Student: How does a binder grip a surface that mixes acidic side chains, tyrosines and small hydrophobic patches? That is the problem at this site on a bacterial molecular chaperone.

The target sequence is: MKLSRYEQEVVINFNADESEATIYTANLAWIRKMDKLCKEFPEVIRLKSWTEVSKTYVLPKNLVRIGKPRTLSEAQLRHLRELQNRG

The starting minibinder is: HSEEEEEEKKRLKERLRFLRMMMKIAIQIVDSLKQMLVSGKLSGKEAAFTRESIRIIKQIRQEFQDEAMDVEDELAELNQ

Here is the predicted structure of the unmutated complex.
Amino acid sequence: MKLSRYEQEVVINFNADESEATIYTANLAWIRKMDKLCKEFPEVIRLKSWTEVSKTYVLPKNLVRIGKPRTLSEAQLRHLRELQNRG
Amino acid sequence: HSEEEEEEKKRLKERLRFLRMMMKIAIQIVDSLKQMLVSGKLSGKEAAFTRESIRIIKQIRQEFQDEAMDVEDELAELNQ
Repeated sequence: MKLSRYEQEVVINFNADESEATIYTANLAWIRKMDKLCKEFPEVIRLKSWTEVSKTYVLPKNLVRIGKPRTLSEAQLRHLRELQNRG
Repeated sequence: HSEEEEEEKKRLKERLRFLRMMMKIAIQIVDSLKQMLVSGKLSGKEAAFTRESIRIIKQIRQEFQDEAMDVEDELAELNQ
């Protein structure tokens, strides 16, 4: 039986007092990404533990970042308006 | 009172440690339930119950996380 998408979670855990975060994941895409990072930066990001369905990694918490939302630029908006007018 | 403030900080730190421990335990329990799901040993009814248990425990874990954030905010205010 496969895990559902709901069960393929990622849990990132850190606090203000400790310098390191943990990332637990049962999501295959995340495991591939984190395994690649462990290979590329073994002195910084490491595999802590694993189970049949998951892996847990440790890394400096300041590497955990929230990406900026993508917004259309004014040039992109201008281009879309041109297409509408021509169309 | 400095003594009262230090006692409150101690209580909050102990609560925060407990909440963090409970969140870690919840992750481990859910992972064990996930391992049962992929094992192929569960009937359809057992799997459905196991999936529901995962859902409930993840909700409880979120409640622990929400409280831990509140406790961290209270500690930050006392350390101003």

Tutor: Polar groups that give up water need new partners, while nonpolar surfaces need a close fit. Two binder helices face this site. Every structure and change in binding we discuss is computed, not measured.

Student: Would you keep the V30I, D31M, L37V variant or drop it?

Tutor: Drop it; predicted binding suffers badly. On the starting binder's first helix, Asp31 hydrogen-bonds to target Tyr24, Thr51 and Ser54, Leu37 rests against target Leu3, and Val30 grazes target Glu9. The variant cannot be placed reliably. Methionine cannot replace aspartate's hydrogen bonds, a plausible cause, though the other edits may contribute.

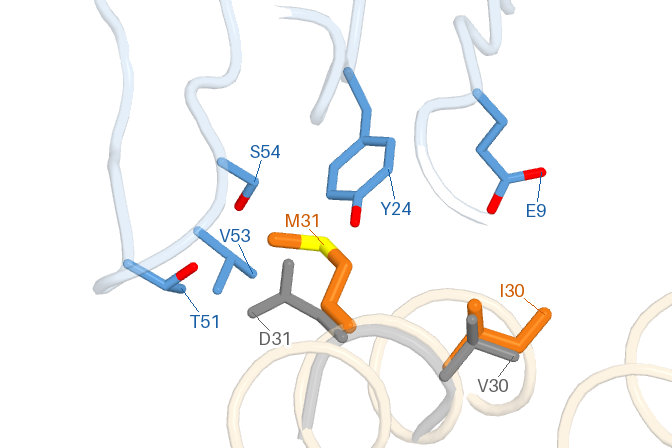
D31M and V30I are overlaid on the earlier pose near target Glu9, Tyr24, Thr51 and Ser54, with old side chains gray, new ones orange and target residues blue. These views use one predicted model apiece and draw its polar contacts as dashes; the discussion ignores those that don't recur across predictions.

Student: Is K34E with V38I and I54Y likely to strengthen binding?

Tutor: No, predicted binding is far weaker, with no dependable pose. Binder Lys34 forms a salt bridge with target Glu9 and hydrogen-bonds to the target's Tyr24 and Glu7 backbone. Glutamate would probably be repelled there. The other edits might crowd binder Val38's fit against target Leu3, Glu52 and Val53, and binder Ile54's against target Glu7.

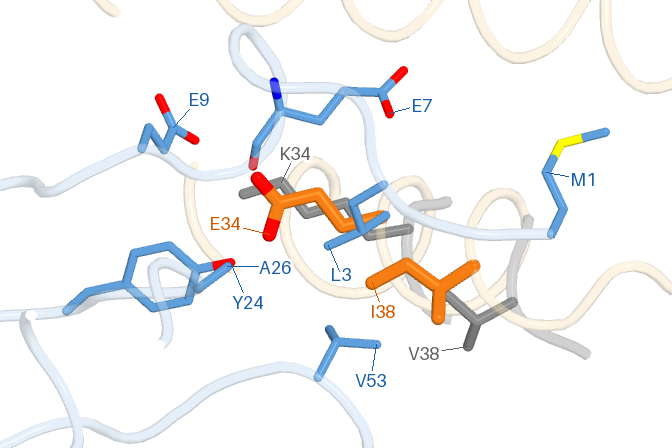
K34E and V38I are overlaid on the earlier pose near target Leu3, Glu7, Glu9 and Val53.

Student: How would I29K change engagement with the target?

Tutor: It weakens predicted engagement, and the binder's placement becomes uncertain. Binder Ile29 has no lasting target contact, so contacts don't explain this. Perhaps a charge disturbs packing between the helices.

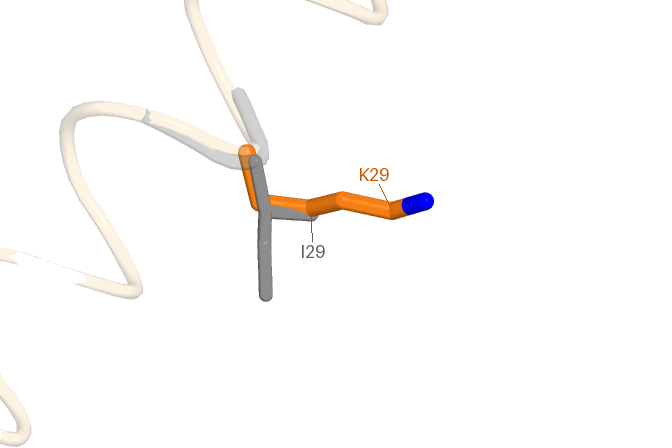
I29K is overlaid on the earlier pose, with no target residue nearby.

Student: Would you keep R20Q, A47E and D66R?

Tutor: Keep them; predicted binding improves, making this the best design so far. On the first helix, Arg20 only lies against target Asn15, whereas Gln20 also hydrogen-bonds to it, as two amides readily can. On the second, Glu47 touches target Met1 as alanine does, and position 66 stays out of contact. The new hydrogen bond may explain the gain, but no variant isolates it.

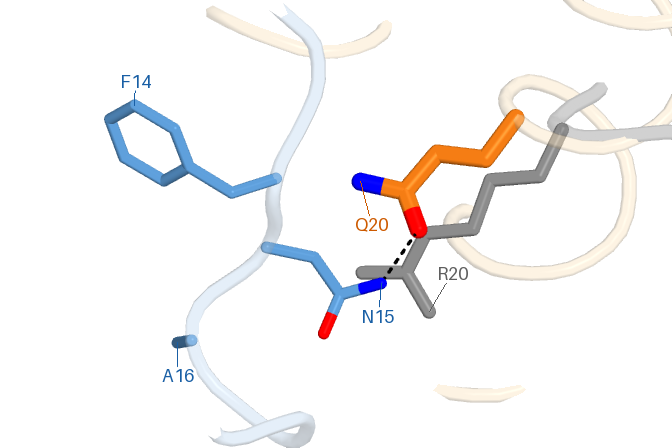
R20Q is shown beside target Phe14, Asn15 and Ala16.

Student: Is adding R51P, I54T and R61W likely to help?

Tutor: No, modelled binding falls sharply, leaving no convincing arrangement. The binder's second helix gives up Arg51, which pairs with target Glu7 and hydrogen-bonds to target Lys2's backbone, and Arg61, which pairs with target Glu9. Proline may also distort the helix, and threonine offers target Glu7 less surface than isoleucine.

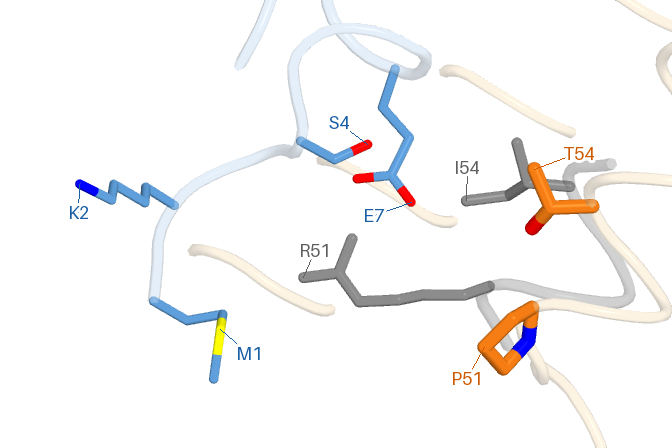
R51P and I54T are overlaid on the earlier pose near target Met1, Lys2, Ser4 and Glu7.

Student: How would K34H, I54T and R55Y change engagement?

Tutor: They greatly weaken predicted engagement, and no clear pose emerges. Histidine is shorter than lysine and mostly neutral, so it probably cannot maintain the salt bridge to target Glu9. The companion edits alter residues lying against target Glu7 and Tyr6, so blame may be shared.

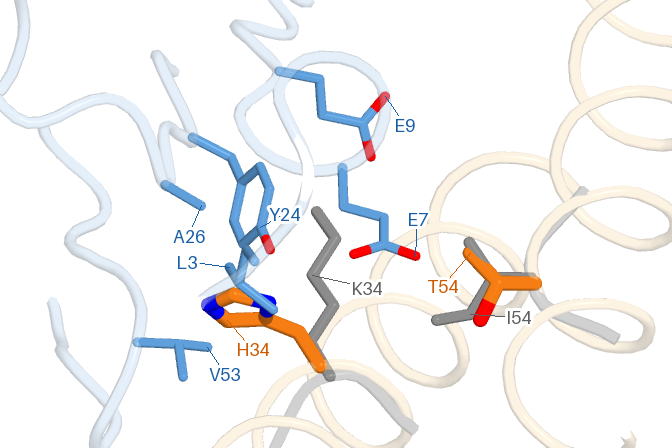
K34H and I54T are overlaid on the earlier pose near target Glu7, Glu9 and Tyr24.

Student: Would you keep R55L alone?

Tutor: Drop it; predicted binding suffers severely, and the fit becomes uncertain. Binder Arg55 lies against target Tyr6. Arginine's long reach and flat, charged tip suit an aromatic ring, and leucine presumably cannot reproduce that contact.

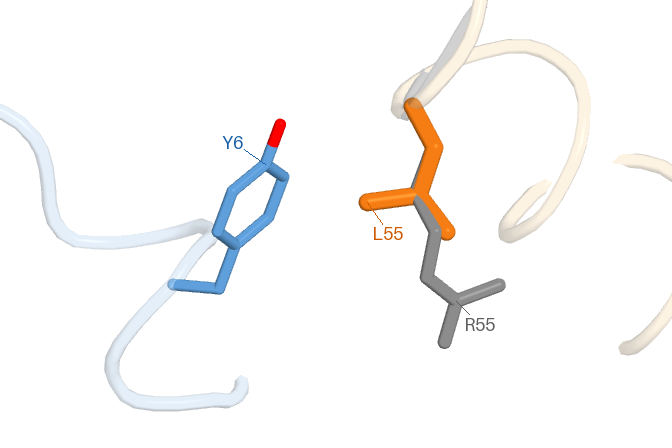
R55L is overlaid on the earlier pose beside target Tyr6.

Student: Is K9I likely to strengthen binding?

Tutor: No, it is predicted to be neutral and isn't carried forward. Neither lysine nor isoleucine holds a target contact from this early position on the first helix.

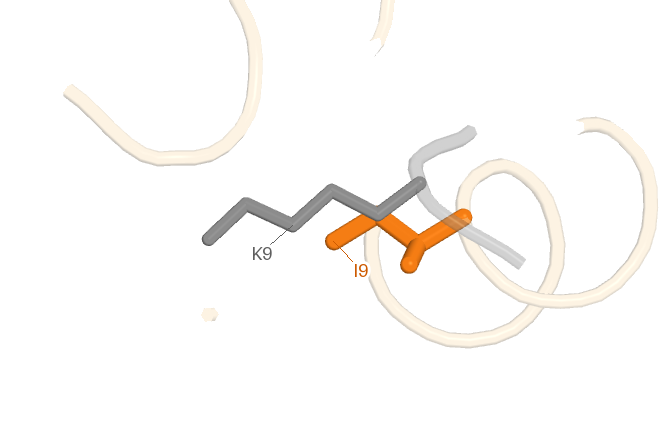
K9I is shown with no target residue nearby.

Student: How would I27Y, K34M and K58R affect engagement?

Tutor: Computed engagement is much weaker, without a trustworthy pose. Methionine resembles lysine in shape but lacks the charge that binder Lys34 offers target Glu9. Tyrosine may also crowd the spot where binder Ile27 meets target Val11 and Tyr24, while arginine retains binder Lys58's charge beside target Glu9. Their effects can't be separated.

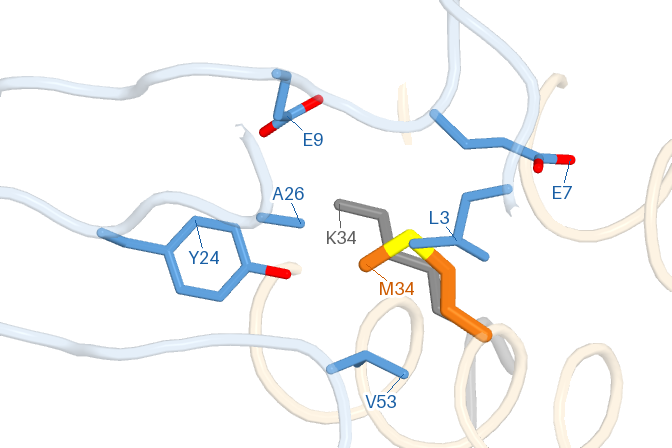
K34M is shown among target Leu3, Glu7, Glu9 and Tyr24.

Student: Would you keep or drop K34Y, M69T and D73Y?

Tutor: Drop them; predicted binding is far worse, and placement is again unreliable. Binder Met69 and Asp73 make no regular target contact, so suspicion falls on exchanging Lys34 for a bulky, uncharged ring. Every variant replacing that lysine fares badly, though always alongside other edits.

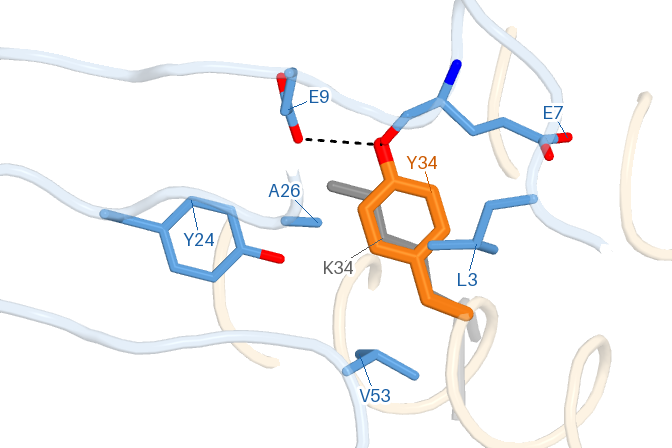
K34Y is shown among target Leu3, Glu7, Glu9 and Tyr24.

Student: Is A68F likely to strengthen binding?

Tutor: No, the prediction is about the same, so alanine stays. On the second helix, Ala68 doesn't engage the target, and phenylalanine merely brushes target Phe14 and Asn15, apparently too lightly to matter alone.

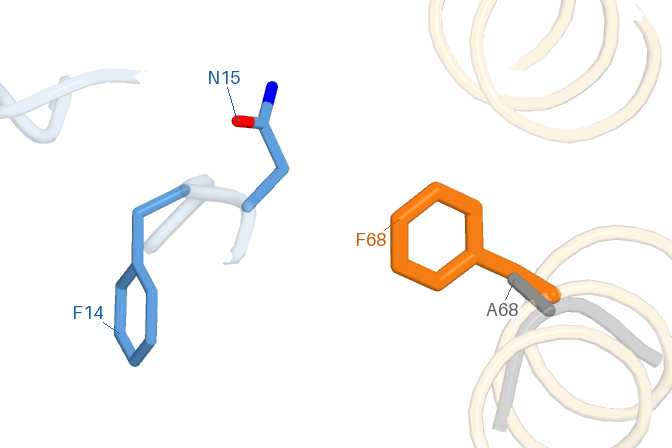
A68F is shown near target Phe14 and Asn15.

Student: How would K58I change engagement?

Tutor: It strengthens predicted engagement and joins the best design so far. Lys58, on the binder's second helix, has a salt bridge to target Glu9 and a hydrogen bond to target Tyr6's backbone. Isoleucine loses both but still nestles against those residues. Since binder Lys34 and Arg61 already pair with that glutamate, another charge may add little, while isoleucine is easier to bury.

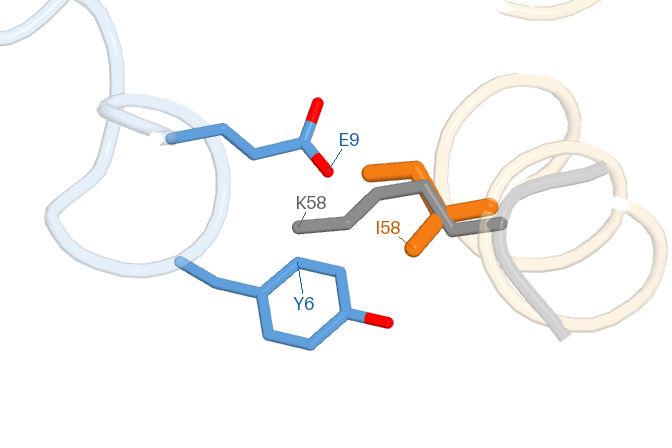
K58I is shown beside target Tyr6 and Glu9.

Student: Would you keep S32G, L33F and Q59E?

Tutor: Either way; predicted binding hardly shifts, and they are left out. Binder positions 32 and 33 have no persistent target contact before or after, and Q59E loses only a faint touch on target Tyr6.

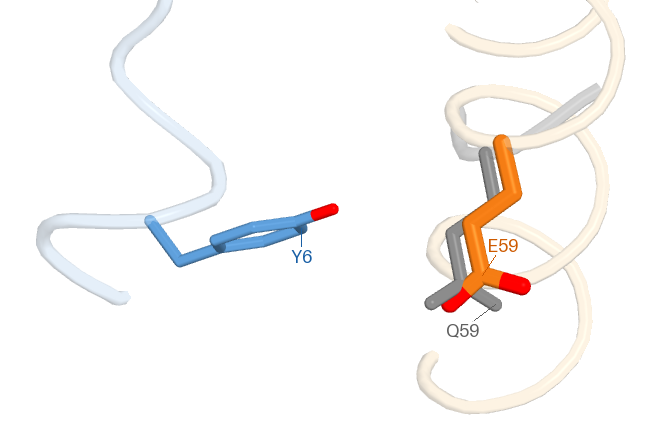
Q59E is shown near target Tyr6.

Student: Is I27T likely to strengthen binding?

Tutor: No, it is expected to be neutral, so isoleucine stays. The smaller threonine loses contact with target Val11 but still meets target Tyr24, suggesting that the valine contact is dispensable.

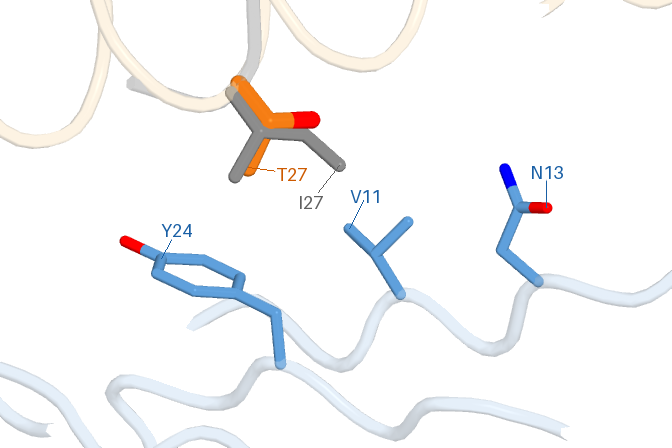
I27T is shown near target Val11, Asn13 and Tyr24.

Student: How would K45A change engagement?

Tutor: It leaves predicted engagement essentially unchanged and isn't adopted. Neither residue at this second-helix position engages the target. Elsewhere, binder Val38 loses contact with target Glu52, at no evident cost.

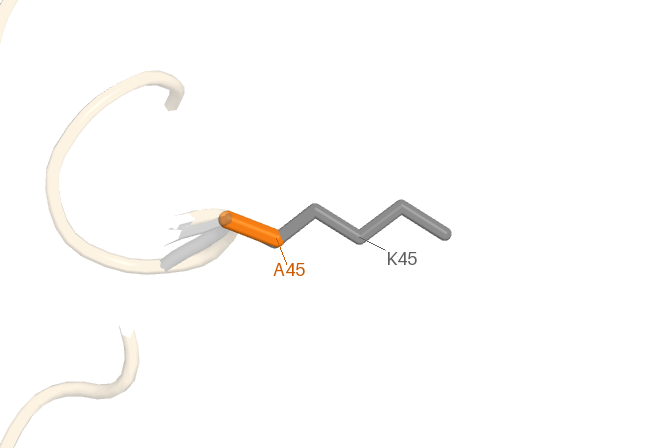
K45A is shown with no target residue nearby.

Student: Would you keep M23Q, I27T and A68F together?

Tutor: Keep them; predicted binding improves. Binder Gln23 grazes target Asn13, where methionine has no stable contact. Binder Thr27 again retains only target Tyr24, and binder Phe68 skims target Phe14 and Asn15. Meanwhile, binder Gln20 gains packing and a hydrogen bond with target Asn13. Since I27T and A68F are each neutral alone, M23Q or the combination may help that glutamine settle between the target's asparagines.

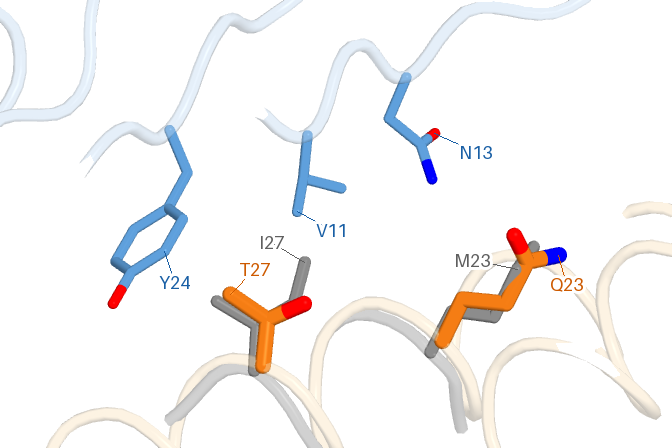
I27T and M23Q are shown near target Val11, Asn13 and Tyr24.

Student: Which design is best overall?

Tutor: That one, carrying R20Q, M23Q, I27T, A47E, K58I, D66R and A68F. Its predicted binding is far better than the starting design's, and its interface is modelled with confidence.

Its sequence is: HSEEEEEEKKRLKERLRFLQMMQKIATQIVDSLKQMLVSGKLSGKEEAFTRESIRIIIQIRQEFQREFMDVEDELAELNQ

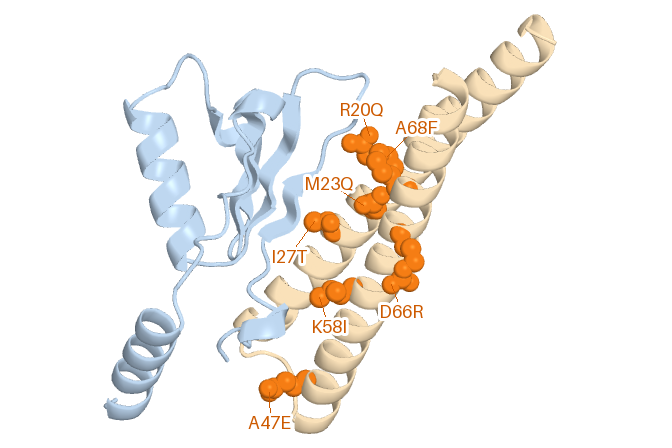
The final complex shows the target in pale blue and the binder in pale orange, with side chains that differ from the start as orange spheres.

Student: What does this target want from a binder?

Tutor: On the first helix, the predictions favor lysine at 34 for target Glu7, Glu9 and Tyr24, and aspartate at 31 for the hydroxyls of target Tyr24, Thr51 and Ser54. Glutamine at 20 suits target Asn13 and Asn15. Compact side chains supply packing: valine at 38 against target Leu3 and Val53, and threonine or isoleucine at 27 against target Tyr24.

On the second helix, they favor arginines at 51 and 61 for target Glu7 and Glu9, with arginine at 55 and isoleucine at 58 against target Tyr6.

They argue against leucine at 55 and lysine at 29 and, from grouped edits only, against replacing binder Asp31, Lys34, Arg51 or Arg61. Judge each charge by its surroundings: beside the same target tyrosine, a hydrophobic replacement is predicted to help at 58 and to hurt badly at 55.